# Interface edits in a minibinder against a Nitrosomonadales DUF4154 protein

The target was a DUF4154 domain-containing protein from Nitrosomonadales: MGVTQPGAAGSVDERDMKAALIYNFSVYTTWPEDTAKAFHVCTFEDDQDNLNEQLLERKTINGKPVHVTHIRQLDELKNCQVLFVEDTTKAHDRRLFDLVKKYSVLLVDTAQNPTQTGMIQIELVDKRYHFVIHHQAVKEANLMLSSKLLRLAARVY

The starting design was a 66-residue minibinder: MSSPIEAAGRAFARRLRERGITIDELLDSVEELDTEDFDIPDSLLDRFPLGAIALYVLFYWGEDDQ

The predicted pose of the binder on its target:
Amino acid sequence: MGVTQPGAAGSVDERDMKAALIYNFSVYTTWPEDTAKAFHVCTFEDDQDNLNEQLLERKTINGKPVHVTHIRQLDELKNCQVLFVEDTTKAHDRRLFDLVKKYSVLLVDTAQNPTQTGMIQIELVDKRYHFVIHHQAVKEANLMLSSKLLRLAARVY
Amino acid sequence: MSSPIEAAGRAFARRLRERGITIDELLDSVEELDTEDFDIPDSLLDRFPLGAIALYVLFYWGEDDQ
């Protein structure tokens, strides 16, 4: 019985659940303008493998095929609808937070403490996964969340 | 590729549809579900709250209509 896995990768169920959560967060969010030909879910190139990307790429969001895009630099955020971050150092970066708000990118991260920076945060509490929503930050990014999603969050700030 | 959580999500969605439970009813009353009536695995209940499981079910909701 493997109690832990080496490296940063989660279990198969966790990777699948994260993909489904990102899909639903996306379905229940409205972006201010939508001229892109694909729905881009971005991850940092050096912060990968905690997400079942193939599962997401089988879906369509807002009538657009889903593409998972690995970015290297912050200026690539302008091409993203969603950014998924597992690296807590990156998730707490003020410059990252300012740019996702500027470009209307829905930030989804797994930071430990939900009272820091963030929009939607998936967290592990008492061995169970929850998500919390920093609703003001989402609004500051000119994104609108459905009340259905807000009701399912463990907390809304 | 099918994982245990994917198989459970598809089965849960099918049972909800068979009982005539709509997506809106599920999202509005998820905490009132009798988990034994829907065969939700304990391994999911131990790791995820019902709200997260409900969103997971929505991911597969239409896939069994075909």

The site had a largely hydrophobic center, including target M17, A20, L21, F131 and L152, against which the binder placed F48, L55 and Y56. Around it lay the target's acidic D13 and D16, its basic K59, K148 and R151, and a strand running from R128 to F131.

All structures and effects described here are computed predictions, unverified by experiment. Each variant was made from the best design so far, called the parent, and compared with it.

## 1. P49→S and Y56→F

Together, P49→S and Y56→F rendered the binder far more potent in predicted binding. Binder P49 had only grazed the target strand, whereas S49 formed a backbone hydrogen bond with target Y129 and packed against H130. Serine has the backbone NH that proline lacks, which plausibly allowed this pairing. Binder F56 kept the tyrosine's contacts with target D16, M17 and A20, so these did not need the hydroxyl. Neither edit was tested alone, and both were carried forward.

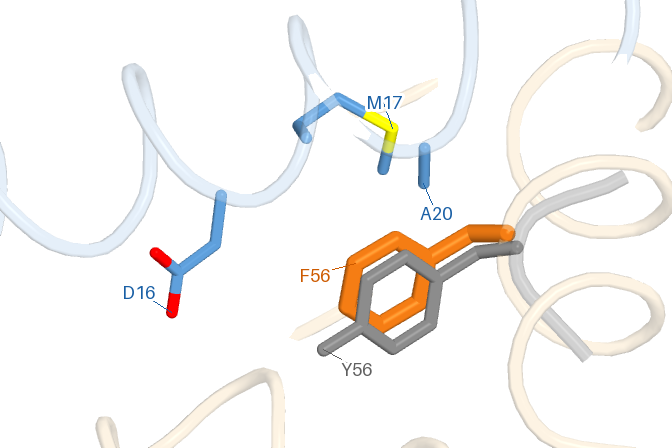
Binder Y56→F is shown with the old side chain in gray, the new one in orange, and target D16, M17 and A20 in blue. Only one of the repeated predictions is pictured each time, with dashes for its possible hydrogen bonds; a bond that most other predictions lack is treated as absent in the text.

## 2. R47→E

Computationally, the binder carrying R47→E bound much less favorably than the parent. Binder E47 kept the backbone hydrogen bond to target Y129 but lost the arginine's salt bridge to D13, and binder S49 no longer rested against target H130. The charge reversal probably replaced attraction with repulsion at this acidic edge. The parent was retained.

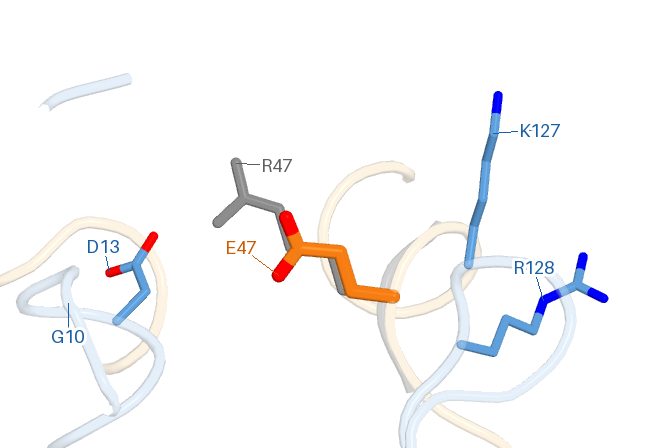
Binder R47→E is shown with target G10, D13, K127 and R128.

## 3. A54→G

The A54→G edit compromised predicted affinity and was discarded. Both residues made only marginal contact with target L152. Elsewhere, binder D24 lost its salt bridge to target K148 while binder E6 gained one to target K59, so the contacts gave no clear explanation. Glycine's flexibility may have destabilized helix 5, which carried several of the binder's central contacts.

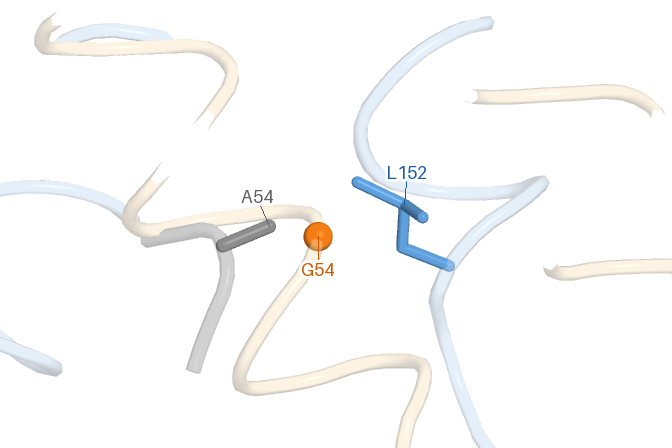
Binder A54→G is shown beside target L152.

## 4. I23→F and L27→F

The variant with I23→F and L27→F was predicted to bind worse than the parent. Binder position 23 stayed at the fringe of target Y28. Binder L27 had packed against target Y28 and K148, whereas F27 lay against K148 and L152. Binder D28 lost its salt bridges to target K148 and R151, although binder E31 picked up R151. The added bulk may have shifted helix 2 along this basic patch. Neither edit was kept.

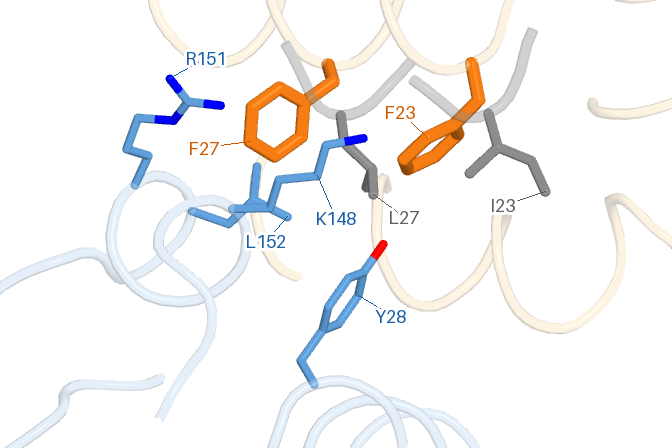
Binder L27→F and I23→F are shown with target Y28, K148, R151 and L152.

## 5. F48→Y, F56→H and L58→Q

In the model, F48→Y, F56→H and L58→Q left the binder less potent than the parent. Binder Y48 preserved the packing against target M17 and Y129, and binder Q58 formed hydrogen bonds to target N24 and Y28, where leucine had packed. Binder H56, however, touched only target M17, giving up D16 and A20. The new hydrogen bonds apparently did not repay the loss of nonpolar packing, though no single edit could be blamed. The parent stood.

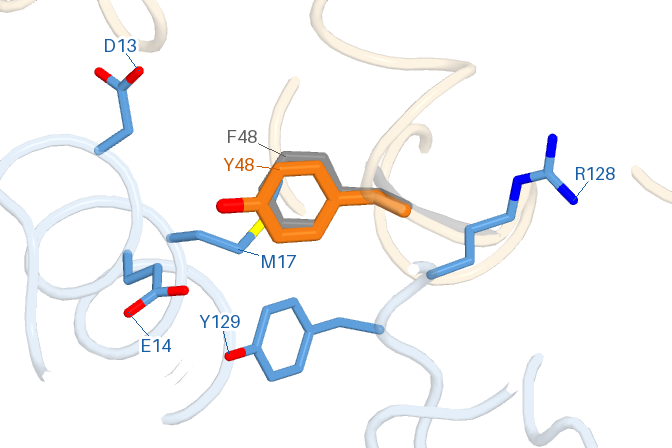
Binder F48→Y is shown with target D13, E14, M17, R128 and Y129.

## 6. F48→M

The binder carrying F48→M was computed to bind more favorably than the parent. Binder M48 kept the contact with target M17 but gave up the ring's packing against Y129, and binder S3 gained a hydrogen bond to target D13. A flexible, nonpolar side chain may have fitted this space with less strain than a rigid ring. This variant became the parent.

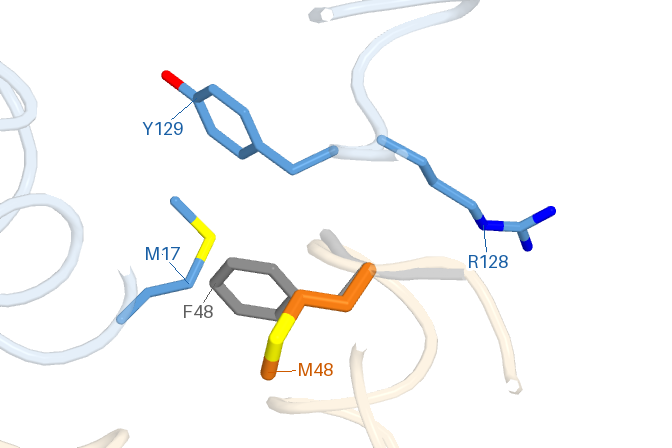
Binder F48→M is shown with target M17, R128 and Y129.

## 7. S3→Y, D46→E and G51→Y

The edits S3→Y, D46→E and G51→Y severely reduced predicted affinity and were dropped. Binder S3 had hydrogen-bonded to target D13 and D16, whereas Y3 lay against target L55 and R58. Binder Y51 reached target L152, but binder L27 and D28 both lost hold of target K148. Binder position 46 remained peripheral. The likeliest explanation was that two large rings in place of small residues displaced existing contacts.

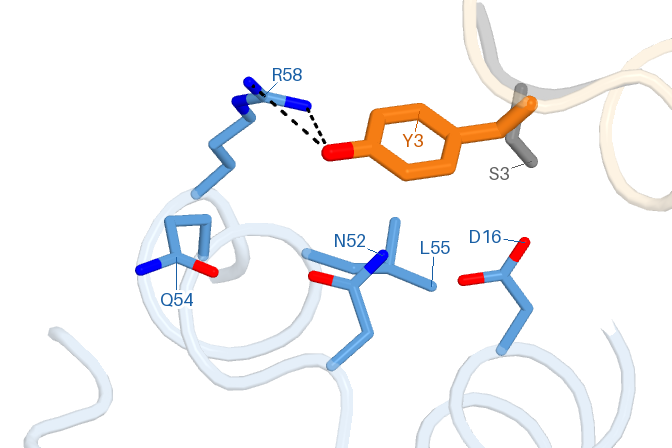
Binder S3→Y is shown with target D16, N52, Q54, L55 and R58, with the old binder overlaid on the new pose.

## 8. D37→E and R47→E

Against the parent, the combination of D37→E and R47→E gave far worse predicted binding. Binder position 37 had no stable target contact in either form. Binder E47 again lost the salt bridge to target D13, this time packing against S11 and V12 and hydrogen-bonding to the V12 backbone. Given variant 2, the charge reversal was the probable cause. The parent was unchanged.

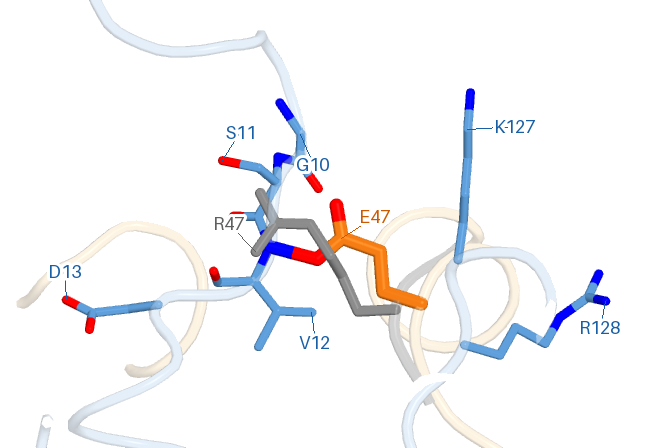
Binder R47→E is shown with target G10, S11, V12, D13, K127 and R128.

## 9. D24→L, S49→G and E63→Q

D24→L, S49→G and E63→Q were predicted to make the binder less potent. Binder L24 still touched target K148 but could not form the aspartate's salt bridge, and binder Q63 lost the bridge to target K59. Binder G49 kept the backbone bond to target Y129 but no longer packed against H130. Each edit removed an interaction, so all may have contributed, and none was kept.

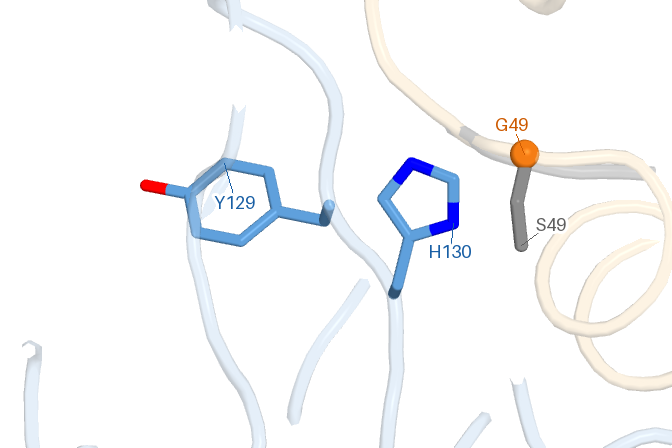
Binder S49→G is shown with target Y129 and H130.

## 10. I23→Q, D46→N and L55→R

Computationally, the variant with I23→Q, D46→N and L55→R bound far less favorably than the parent and was rejected. It could not be placed reliably on the target, so its contacts were unknown. In the parent, binder I23 and D46 were peripheral, while binder L55 nestled among target L21, N24, F25, F131 and L152. Burying a charged arginine in this mostly hydrophobic pocket was probably the main cost.

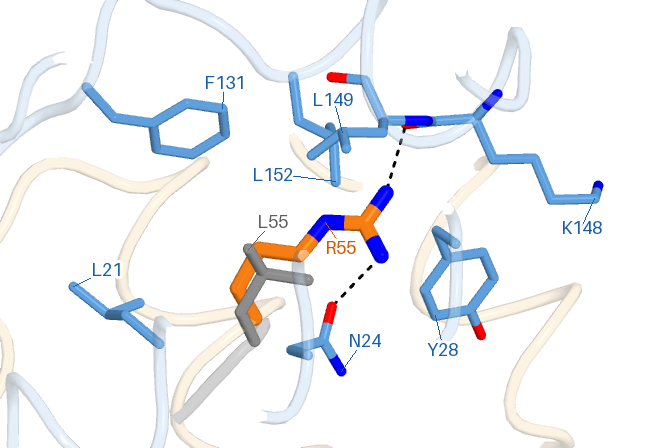
Binder L55→R is shown with target L21, N24, Y28, F131, K148, L149 and L152.

## 11. L16→A and S49→P

The L16→A and S49→P edits sharply lowered predicted affinity, and the parent was kept. Again the model gave no dependable pose. Proline could not donate a backbone hydrogen bond to target Y129, consistent with variant 1. Binder L16 had no stable target contact, but shortening it may also have loosened the binder's own fold.

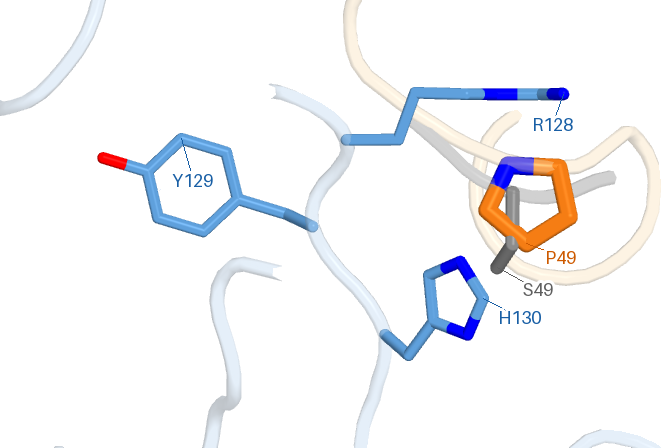
Binder S49→P is shown with target R128, Y129 and H130.

## 12. I5→L and D46→N

With I5→L and D46→N, modelled binding was about equivalent to the parent's. Binder L5 reproduced the isoleucine's packing and backbone hydrogen bond with target D13, and binder N46, like the aspartate, only skirted target K127 and R128. These conservative edits left the contacts intact and were not adopted.

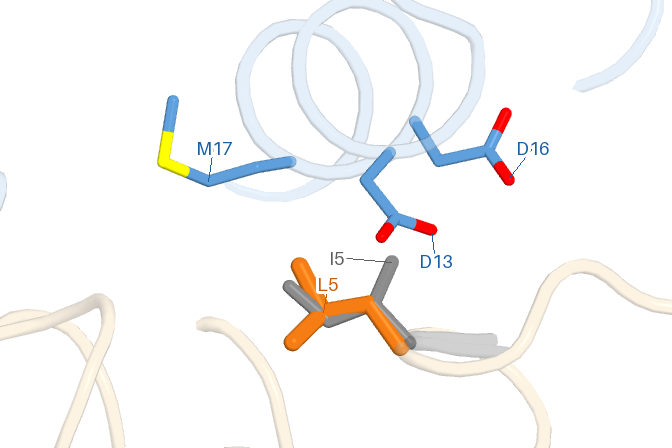
Binder I5→L is shown with target D13, D16 and M17.

## 13. S43→D

S43→D left the binder about as potent as the parent in predicted binding. Neither serine nor aspartate at this position in binder helix 4 made a lasting target contact, which probably explained why the added charge mattered little. The parent stayed in place.

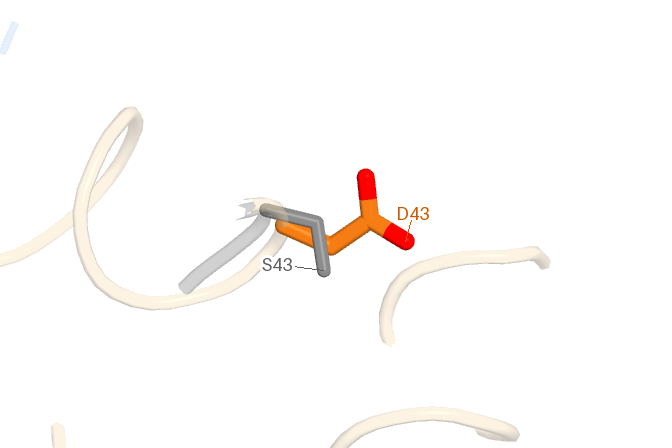
Binder S43→D is shown, with no target residue close enough to draw.

## 14. F59→L

In the computed complex, the binder carrying F59→L bound much less favorably than the parent. Binder F59 had spanned target A20, Y23, L55 and K59. Leucine kept only Y23 of these and moved toward target N24 and V27. The binder's N-terminal segment also lost its hydrogen bonds to target D13 and D16. The broad aromatic ring therefore appeared to help set the position of the whole binder, and it was retained.

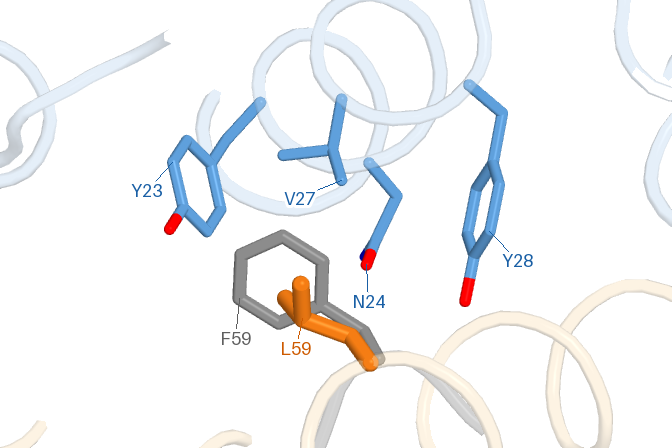
Binder F59→L is shown with target Y23, N24, V27 and Y28, with the old binder overlaid on the new pose.

## 15. D46→E, L58→V and E63→D

The edits D46→E, L58→V and E63→D largely spared predicted affinity. Binder D63 preserved the salt bridge to target K59, suggesting that charge mattered more than length, and binder E46 stayed peripheral. The shorter binder V58 withdrew from target N24 and Y28, and binder D24 and L27 lost contacts with target K148. Why these losses cost so little was unclear. The edits were not carried forward.

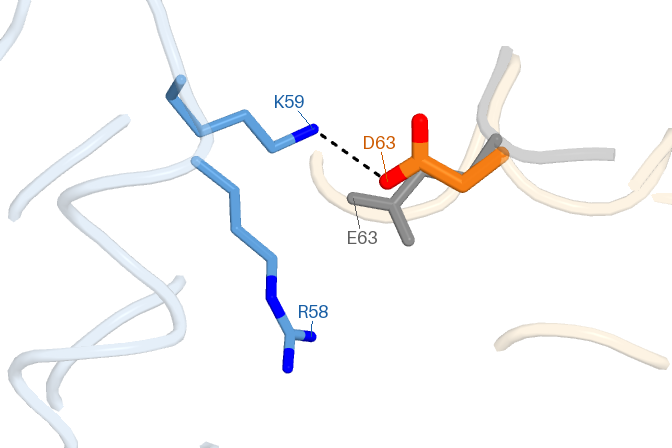
Binder E63→D is shown with target R58 and K59.

## 16. L45→V and V57→A

Relative to the parent, L45→V with V57→A gave far worse predicted binding, and the variant was dropped. Binder V45 kept the backbone hydrogen bond to target R128, and binder position 57 had no stable target contact before or after. Elsewhere, binder S3 and I5 lost hydrogen bonds to target D13. Contacts at the edited positions did not explain the result, but the smaller side chains may have disturbed the binder's internal packing.

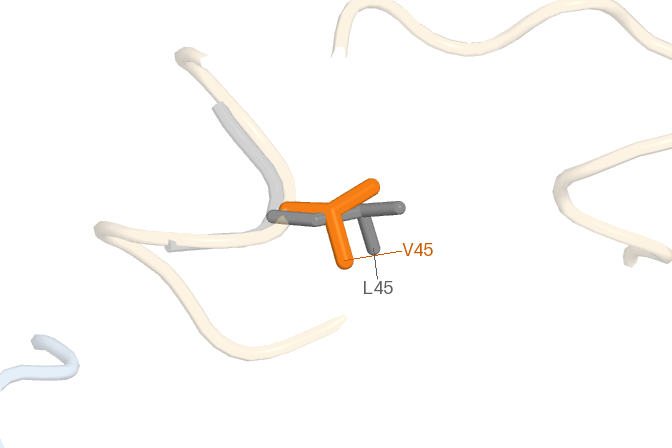
Binder L45→V is shown, with no target residue near enough to appear.

## 17. I5→S, S43→D and L45→V

I5→S, S43→D and L45→V were predicted to render the binder more potent than the parent, and all were kept. Where binder I5 had packed against target D13, S5 hydrogen-bonded to the D13 backbone and to D16, and packed against V12 and D16. Binder D43 now touched target S11, and binder V45 kept its backbone bond to target R128. Binder E6 moved from the like-charged target D16 into a salt bridge with R58, while binder R47 exchanged its bridge to target D13 for a hydrogen bond to the V12 backbone.

A small hydroxyl side chain plausibly suited this polar edge. However, although S43→D alone had been neutral, I5→S was never isolated. The presence of L45→V here suggested that variant 16 had suffered from V57→A or from that particular pairing.

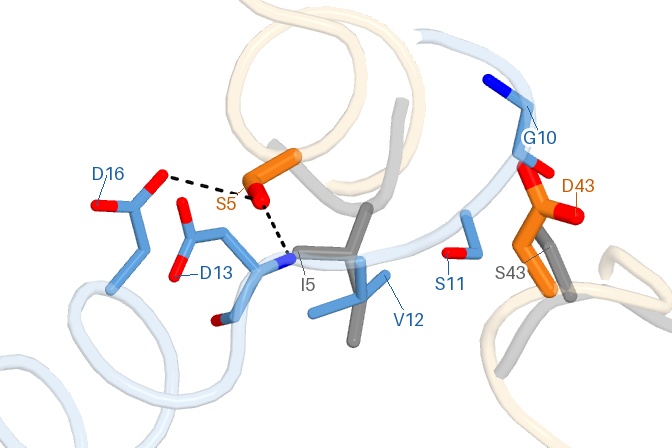
Binder I5→S and S43→D are shown with target G10, S11, V12, D13 and D16.

## The final design and the target's preferences

Variant 17 was the best design overall and was predicted to bind far better than the start. It carried I5→S, S43→D, L45→V, F48→M, P49→S and Y56→F.

Its sequence was: MSSPSEAAGRAFARRLRERGITIDELLDSVEELDTEDFDIPDDLVDRMSLGAIALFVLFYWGEDDQ

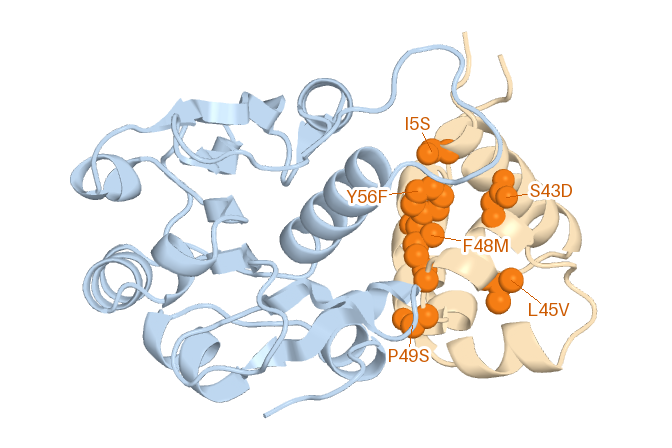
The final complex is shown with the target in pale blue, the binder in pale orange, and side chains that differ from the start as orange spheres.

The predictions favored a hydrophobic face on binder helix 5, with L55 in the pocket around target L21, F25 and F131, binder F56 over target M17 and A20, and an aromatic binder F59 against target Y23. In the preceding binder loop, they favored methionine over phenylalanine at 48, and a residue at 49, such as serine, able to pair with the backbone of target Y129 and touch H130.

At the rim, they favored acidic binder residues at 24, 28 and 63 facing target K148, R151 and K59. Near target D13 and D16, they favored binder R47 and, in combination with other edits, S5. Binder positions 43 and 46 appeared tolerant.

The clearest changes to avoid were glutamate at binder position 47, glycine at 54 and leucine at 59. Combined edits also argued, less directly, against a charge at 55, proline at 49, histidine at 56, large rings at 3, 23, 27 or 51, and shortening L16 or V57, which may support the binder's fold.